# Designing an antibody Fv against KhpA

The target is KhpA, an RNA-binding protein from Actinomycetota. The sequence used here may represent a single domain.

Target sequence: MDEGAQDITELVKGIVLALVDEPDQAEVTSVYEGETIIVSIQVTPDDVGKIIGRQGRIIKSIRTLARAASSLGDGEQVEVEVLD

Starting Fv: VH: EVQLQQSGPELVQPGASVKISCKTSGYKYKSYNIHWVKQSHGKSLEWIGGIYTENGGTSYKQSFKDKATLTVDKSSSTAYMELNSLTSEDSAVYYCATLFRSYWGQGTLVTVSA VL: DILLTQSPAILSVSPGERVSFSCRASQSYLVAVHWFQQRINGSPRLLIEYVDELVSGIPSRFSGSGSGTDFTLTINSVESEDIADYYCQQRTLNSATFGSGTKLEIK

The two are predicted to dock like this:
Amino acid sequence: MDEGAQDITELVKGIVLALVDEPDQAEVTSVYEGETIIVSIQVTPDDVGKIIGRQGRIIKSIRTLARAASSLGDGEQVEVEVLD
Amino acid sequence: EVQLQQSGPELVQPGASVKISCKTSGYKYKSYNIHWVKQSHGKSLEWIGGIYTENGGTSYKQSFKDKATLTVDKSSSTAYMELNSLTSEDSAVYYCATLFRSYWGQGTLVTVSA
Amino acid sequence: DILLTQSPAILSVSPGERVSFSCRASQSYLVAVHWFQQRINGSPRLLIEYVDELVSGIPSRFSGSGSGTDFTLTINSVESEDIADYYCQQRTLNSATFGSGTKLEIK
Repeated sequence: MDEGAQDITELVKGIVLALVDEPDQAEVTSVYEGETIIVSIQVTPDDVGKIIGRQGRIIKSIRTLARAASSLGDGEQVEVEVLD
Repeated sequence: EVQLQQSGPELVQPGASVKISCKTSGYKYKSYNIHWVKQSHGKSLEWIGGIYTENGGTSYKQSFKDKATLTVDKSSSTAYMELNSLTSEDSAVYYCATLFRSYWGQGTLVTVSA
Repeated sequence: DILLTQSPAILSVSPGERVSFSCRASQSYLVAVHWFQQRINGSPRLLIEYVDELVSGIPSRFSGSGSGTDFTLTINSVESEDIADYYCQQRTLNSATFGSGTKLEIK
């Protein structure tokens, strides 16, 4: 994980931990697929809805912030996904 | 590259059971959900259920609770679906899939005939 | 249970035309609609997540919209490779529901 991907992962993790009921069960990691950083959110089944939000409003906001953070760094493509 | 490889087609008699496998390779995540979907010929996709690979926890569509049994062997990264008491209505293509990142197996044709 | 009703069952259009697929949910709360394409003999392919988020690698001619109970997939200029069945999908806590499907035919 390079420095830019780690920064984005930590941003997303901070948000996730604030939203869920079981933060000790939450995991936020990243990997590269090609030149794209894939940030993956894994939470308990009961917390999945808290990460997605109504009509996906929460996950879309997380994606927006992650992409903005990438723009300020190396400009790498970022995708944020929930493991459901 | 991620692949979900399913076992081959099955031709079975009414009343029998069948067990379909779904092996995941290239997936970098330690635990994930595998979902199963039925598609009868010329018809829509129908979700059957899902299984969480970490602890084997399952959820089922109510209409499949007595028809399908989902299991997983975490050490081989292989999920299984067993269909019992087969009838002609169970003849379909069955898919395994992850729904995030949307990786799908190639489908397994099950044909139930006398 | 949430039902997803797609209409019409078949859409027949000419190349280059704009086409819209309708998906109606039976309930409005906590509904995030996703859209799939399935070509003949193929596995389903995700096009749109969470109502309107285009999946990476999917052509920009595809878009999604909607709110409440009414959701739409749009192809702004249909190409011959778009011949397929299209399904909406809804997911909630460890469950999923697919719509009835709409078949796209190109004249």

The site spans helices, strands and loops. The target's helices present hydrophobic I52 and I59 and basic K60, R63 and R67, beside a loop containing Q55. Its strands carry V31, I38, S40 and acidic E33, E79 and E81, and the chain ends in L83 and D84.

All structures and binding changes described here are computed predictions, with no laboratory measurement behind them. Antibody residues are labelled heavy or light, and unlabelled residues belong to the target. Numbering runs sequentially along each chain rather than by an antibody scheme. Each variant is built on and compared with the baseline, the best design so far.

## Light E53D and light R91T

What is the verdict on light E53D with light R91T: tighter, looser or the same binding? Looser, by prediction, so the starting design remains the baseline.

Light E53 in CDR-L2 rests against K60 and forms salt bridges with R63 and R67, while light R91 in CDR-L3 pairs with D84. Aspartate shortens the acid's reach and threonine removes the positive charge, which could weaken either patch. The variant has no reliable pose to show which matters more.

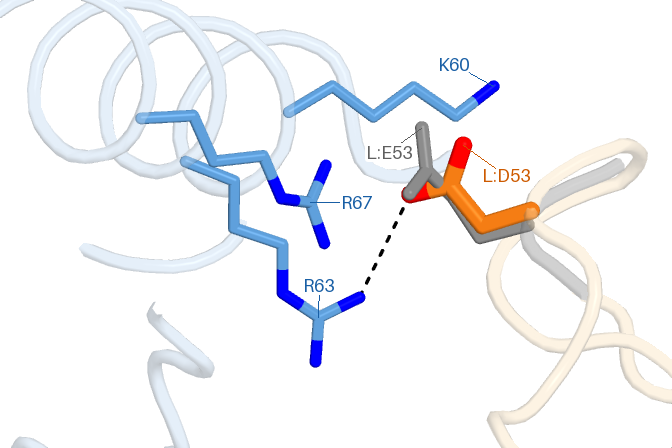
Light E53D is shown with target K60, R63 and R67, with the old side chain gray, the new one orange and target residues blue. Only one of the repeated predictions is pictured each time, with dashes for its possible hydrogen bonds; the text counts only contacts that most of the models share.

## Heavy L99V and heavy Y103Q

Will KhpA be bound less tightly after heavy L99V and heavy Y103Q? Yes, predicted binding weakens, and neither mutation is kept.

Both positions lie in CDR-H3, where heavy L99 only grazes D84 and heavy Y103 only grazes E33. Such marginal contacts do not explain the loss, and the variant's placement is uncertain. The original side chains may help shape the loop.

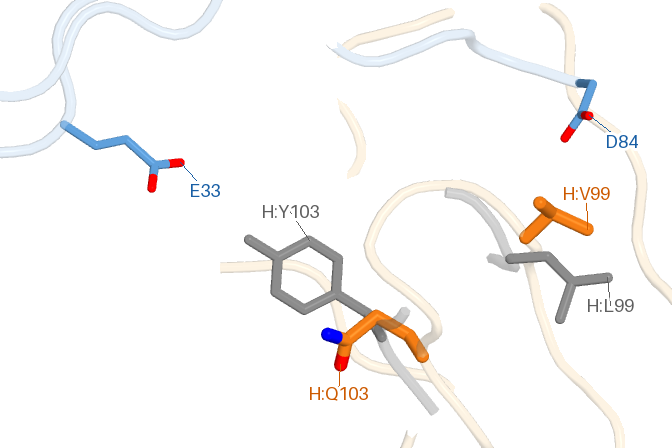
Heavy L99V and heavy Y103Q are shown with target E33 and D84.

## Light D52Q

Does light D52Q hurt binding? Yes, it hurts predicted binding severely, and the baseline stands.

Light D52 in CDR-L2 forms a salt bridge with K60. Glutamine is longer and neutral, so it can offer hydrogen bonds but no opposite charge. No dependable pose emerges, but this lone mutation suggests that a short acid suits the position.

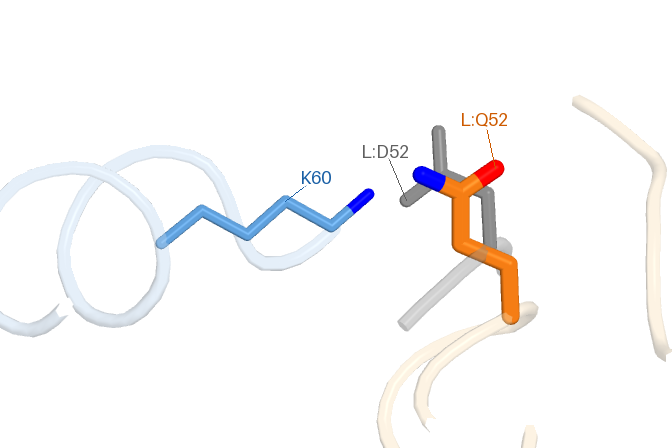
Light D52Q is shown with target K60.

## Heavy F100N and light V31Q

Do heavy F100N and light V31Q leave binding tighter, looser or the same? About the same in the prediction, so they are not carried forward.

In CDR-H3, heavy F100 lies against E81 and L83, and asparagine keeps the L83 contact while hydrogen bonding to E81. In CDR-L1, light V31 hardly reaches Q55, whereas glutamine meets I52 and makes backbone-to-backbone hydrogen bonds with Q55 and G56.

Elsewhere, heavy Y29 gains a hydrogen bond to E81, heavy Y52 settles against Q42, and light E49 no longer sits near the like charge of E81. These apparent gains bring no net benefit, perhaps because losing the aromatic ring offsets them.

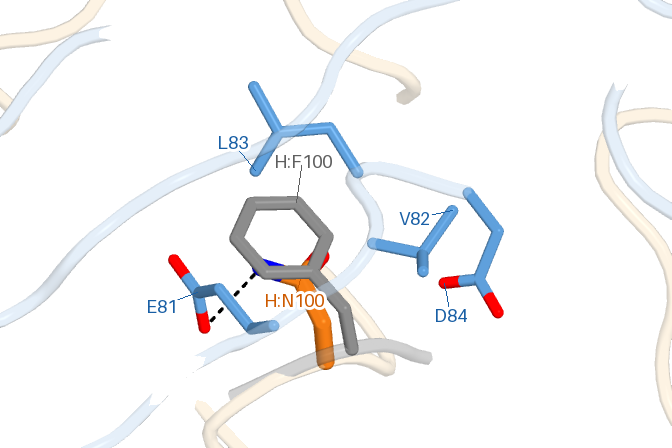
Heavy F100N is shown with target E81, V82, L83 and D84.

## Light E53R and light R91H

Will the target be held less tightly after light E53R and light R91H? Yes, far less tightly according to the prediction, and the pair is dropped.

Arginine at light position 53 puts a positive charge where glutamate faced K60, R63 and R67, so repulsion is plausible. Histidine at light position 91 is mostly neutral and probably a poorer partner for D84. The new contacts are uncertain, and the two effects cannot be separated.

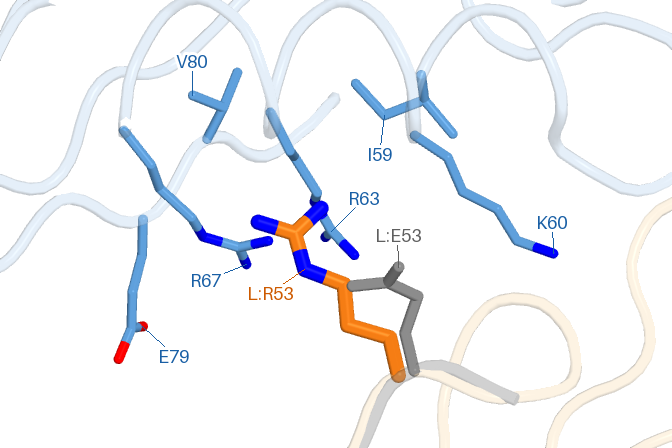
Light E53R, overlaid on the earlier design's pose, is shown with target residues including K60, R63 and R67.

## Heavy L99I and light D52N

Do heavy L99I and light D52N hurt binding? Yes, computed binding falls sharply, so the baseline is unchanged.

Heavy L99I alters the branching of a side chain that scarcely meets D84. Light D52N keeps aspartate's approximate shape but removes the charge that pairs with K60. The parallel with light D52Q points to that charge, although there is no trustworthy pose and the heavy mutation may contribute.

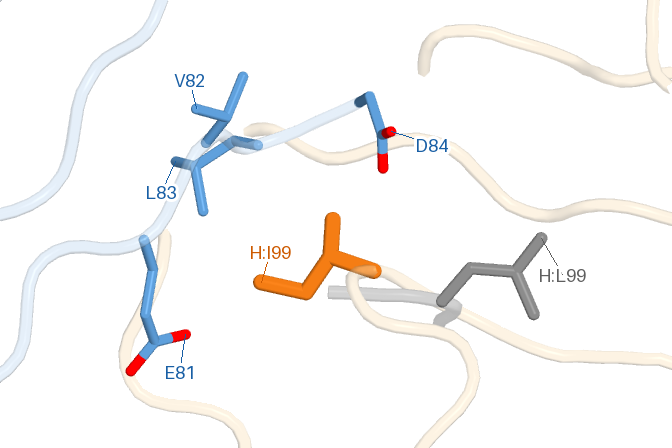
Heavy L99I is shown with target E81, V82, L83 and D84.

## Light E53D

What is the verdict on light E53D alone: tighter, looser or the same? Predicted binding is about the same, and the baseline keeps glutamate.

The shorter acid still touches K60 and pairs with R63, but loses its salt bridge to R67, which therefore seems dispensable. The earlier loss with light E53D and light R91T probably stems from the threonine or from the combination.

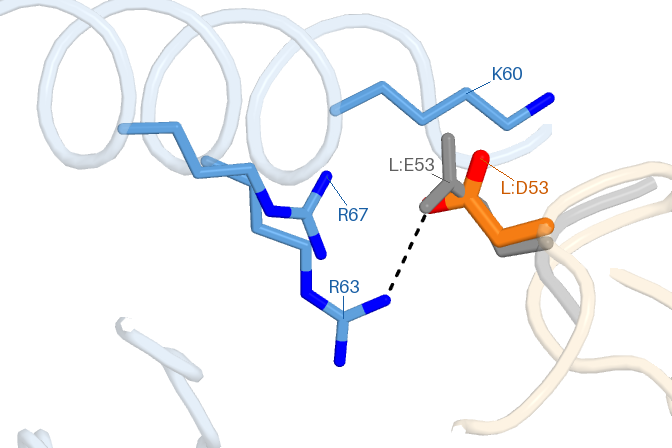
Light E53D is shown with target K60, R63 and R67.

## Heavy N33D and light R91N

Will KhpA be bound less tightly after heavy N33D and light R91N? Yes, modelled binding is much weaker, and both are discarded.

Heavy N33 in CDR-H1 lies against D84 and hydrogen bonds to its backbone, while light R91 supplies a countercharge. The mutations add an acid and remove a base around the same acidic residue. That likely makes the surroundings unfavorable for D84, though the variant cannot be placed reliably.

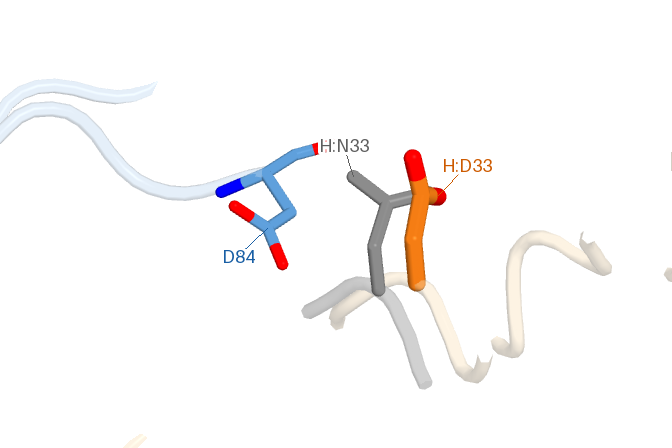
Heavy N33D is shown with target D84.

## Heavy K28E

Does heavy K28E hurt binding? No, predicted binding is essentially unchanged, and the mutation is not adopted.

Lysine and glutamate at this CDR-H1 position both merely brush V31 and Y32. Neither has a charged partner there, which may explain why the reversal is tolerated. Light L30 also loses its contact with R54, at no evident cost.

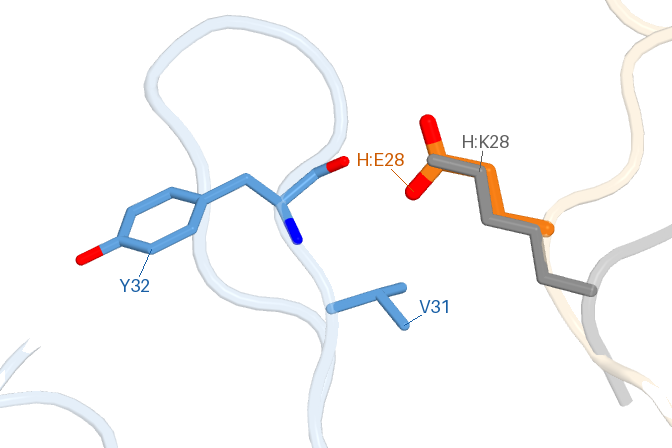
Heavy K28E is shown with target V31 and Y32.

## Heavy Y29Q

Is binding tighter, looser or the same with heavy Y29Q? About the same, as computed, so the starting design is still the baseline.

Heavy Y29 in CDR-H1 hydrogen bonds to S40 on a target strand, and glutamine does likewise. The aromatic ring appears unnecessary here.

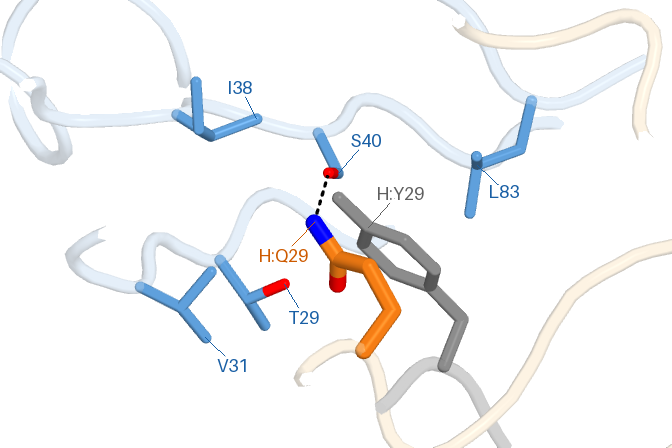
Heavy Y29Q is shown with target T29, V31, I38, S40 and L83.

## Heavy Y29L and light V31G

Will the target be held less tightly after heavy Y29L and light V31G? No, it is predicted to be held more tightly, and this variant becomes the baseline.

Heavy L29 trades the hydrogen bond to S40 for hydrophobic packing against target V31. Light G31 only skims R54 and Q55, but its neighbor light L30 shifts from R54 to G49 and I52, and framework residue light G66 gains a backbone hydrogen bond to Q55. Meanwhile, D84 loses its packing with heavy N33 and its salt bridge with light R91 in this model.

Leucine may suit the strand's nonpolar patch, and glycine may let CDR-L1 settle more snugly. Neither mutation is tested alone, so the credit belongs to the pair.

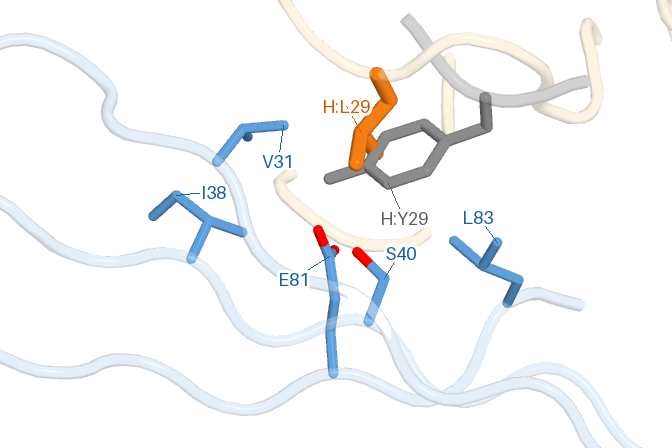
Heavy Y29L is shown with target V31, I38, S40, E81 and L83.

## Heavy Y52W

Does heavy Y52W hurt binding? No, it helps predicted binding and joins the baseline.

By this stage, heavy Y52 in CDR-H2 makes only glancing contact with Q42. Tryptophan lies against L83 and D84, and heavy N33 regains its packing with D84. The larger ring probably covers the end of the target chain more fully.

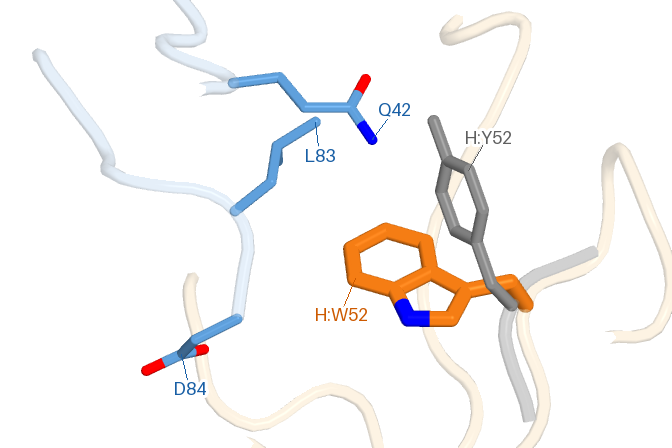
Heavy Y52W is shown with target Q42, L83 and D84.

## Light L30Y and light R91T

What is the verdict on light L30Y with light R91T: tighter, looser or the same? Looser, by prediction, so neither is kept.

Tyrosine preserves light L30's contacts with G49 and I52 and its backbone bond with Q55. It also reaches V48 and hydrogen bonds to the backbone of G49. Light R91, which again pairs with D84 in the current baseline, gives way to a threonine that simply rests against it. The lost charge is a likely cause, though the bulkier tyrosine could also carry a cost.

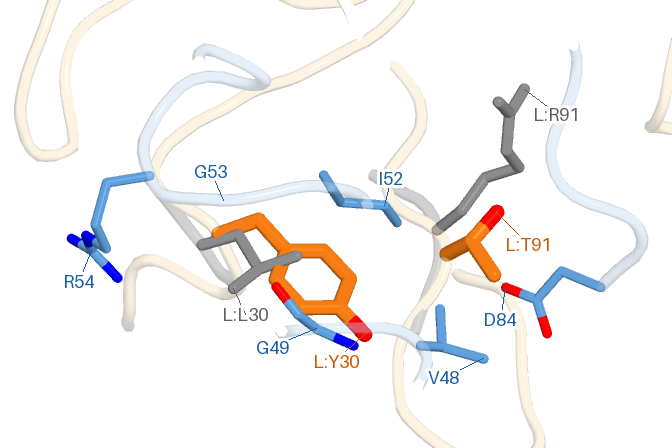
Light L30Y and light R91T are shown with target residues including V48, G49, I52 and D84.

## Light E53D on the updated baseline

Will KhpA be bound less tightly if light E53D is made now? No, it is expected to be bound about equally tightly, and the baseline stays.

As before, aspartate keeps the contacts with K60 and R63 and gives up R67. Negative charge seems to matter more here than length.

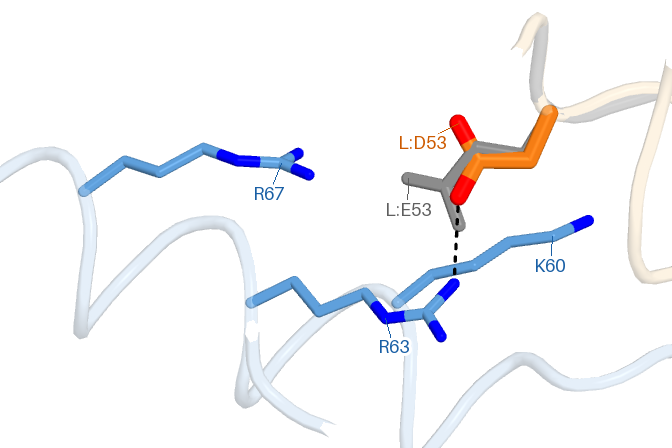
Light E53D is shown with target K60, R63 and R67.

## Light Y50H

Does light Y50H hurt binding? Yes, modelled binding suffers greatly, and tyrosine is retained.

Light Y50 in CDR-L2 nestles against I52, G56 and I59 and has a backbone hydrogen bond with K60. Histidine is smaller and more polar, so it probably fills this hydrophobic patch poorly. No reliable pose is available to confirm that.

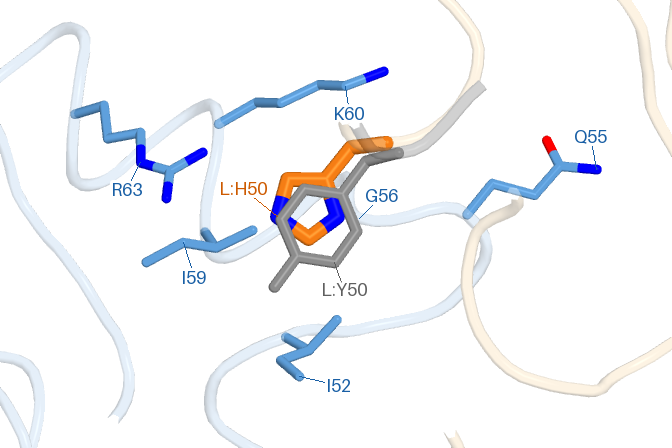
Light Y50H is shown with target residues including I52, G56, I59 and K60.

## Light R91T and light L93Q

Is binding tighter, looser or the same with light R91T and light L93Q? Much looser in the prediction, and the baseline holds.

Light T91 replaces the salt bridge to D84 with a hydrogen bond. Also in CDR-L3, light Q93 touches P45 as leucine did, now joined by light N94. Heavy W52 loses D84 and meets Q42, while light L30 loses I52. The missing charge, a polar group beside proline and these shifts may all contribute.

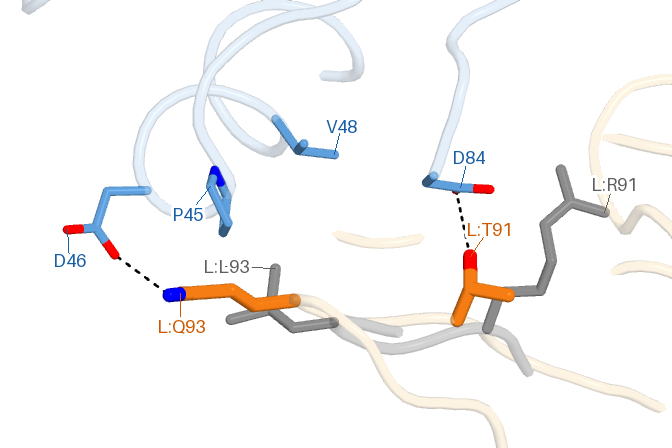
Light L93Q and light R91T are shown with target P45, D46, V48 and D84.

## The resulting design

The best design carries heavy Y29L, heavy Y52W and light V31G. It is predicted to bind far better than the start, with moderate confidence in the modelled interface.

Final Fv: VH: EVQLQQSGPELVQPGASVKISCKTSGYKLKSYNIHWVKQSHGKSLEWIGGIWTENGGTSYKQSFKDKATLTVDKSSSTAYMELNSLTSEDSAVYYCATLFRSYWGQGTLVTVSA VL: DILLTQSPAILSVSPGERVSFSCRASQSYLGAVHWFQQRINGSPRLLIEYVDELVSGIPSRFSGSGSGTDFTLTINSVESEDIADYYCQQRTLNSATFGSGTKLEIK

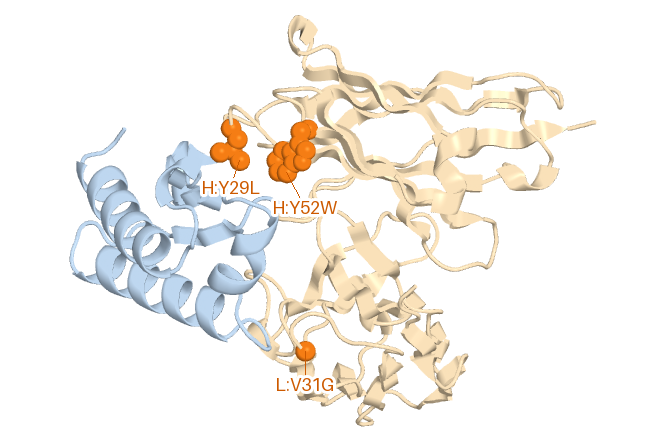
The whole final complex is shown with the target pale blue, the binder pale orange and side chains that differ from the start as orange spheres.

## What KhpA wants from a binder

Against the target's helices, the predictions favor tyrosine at light position 50 and acids at light positions 52 and 53. Light D52 pairs with K60, and either glutamate or aspartate at light position 53 reaches R63.

Around L83 and D84, they favor the broad ring of heavy W52 and the positive charge of light R91, with heavy N33 and heavy H35 bonding to the target's backbone. Every variant lacking light R91 fares worse, although each carries another mutation too. Heavy R101 pairs with E33 and E79 on the strands, but its importance is untested.

Leucine at heavy position 29 and glycine at light position 31 are favored together, while heavy position 28 tolerates either charge. The predictions argue against neutralizing light D52 or replacing light Y50 with histidine. On the less direct evidence of paired mutations, they also discourage placing a positive charge against the basic helix, or adding an acid and removing the arginine beside D84.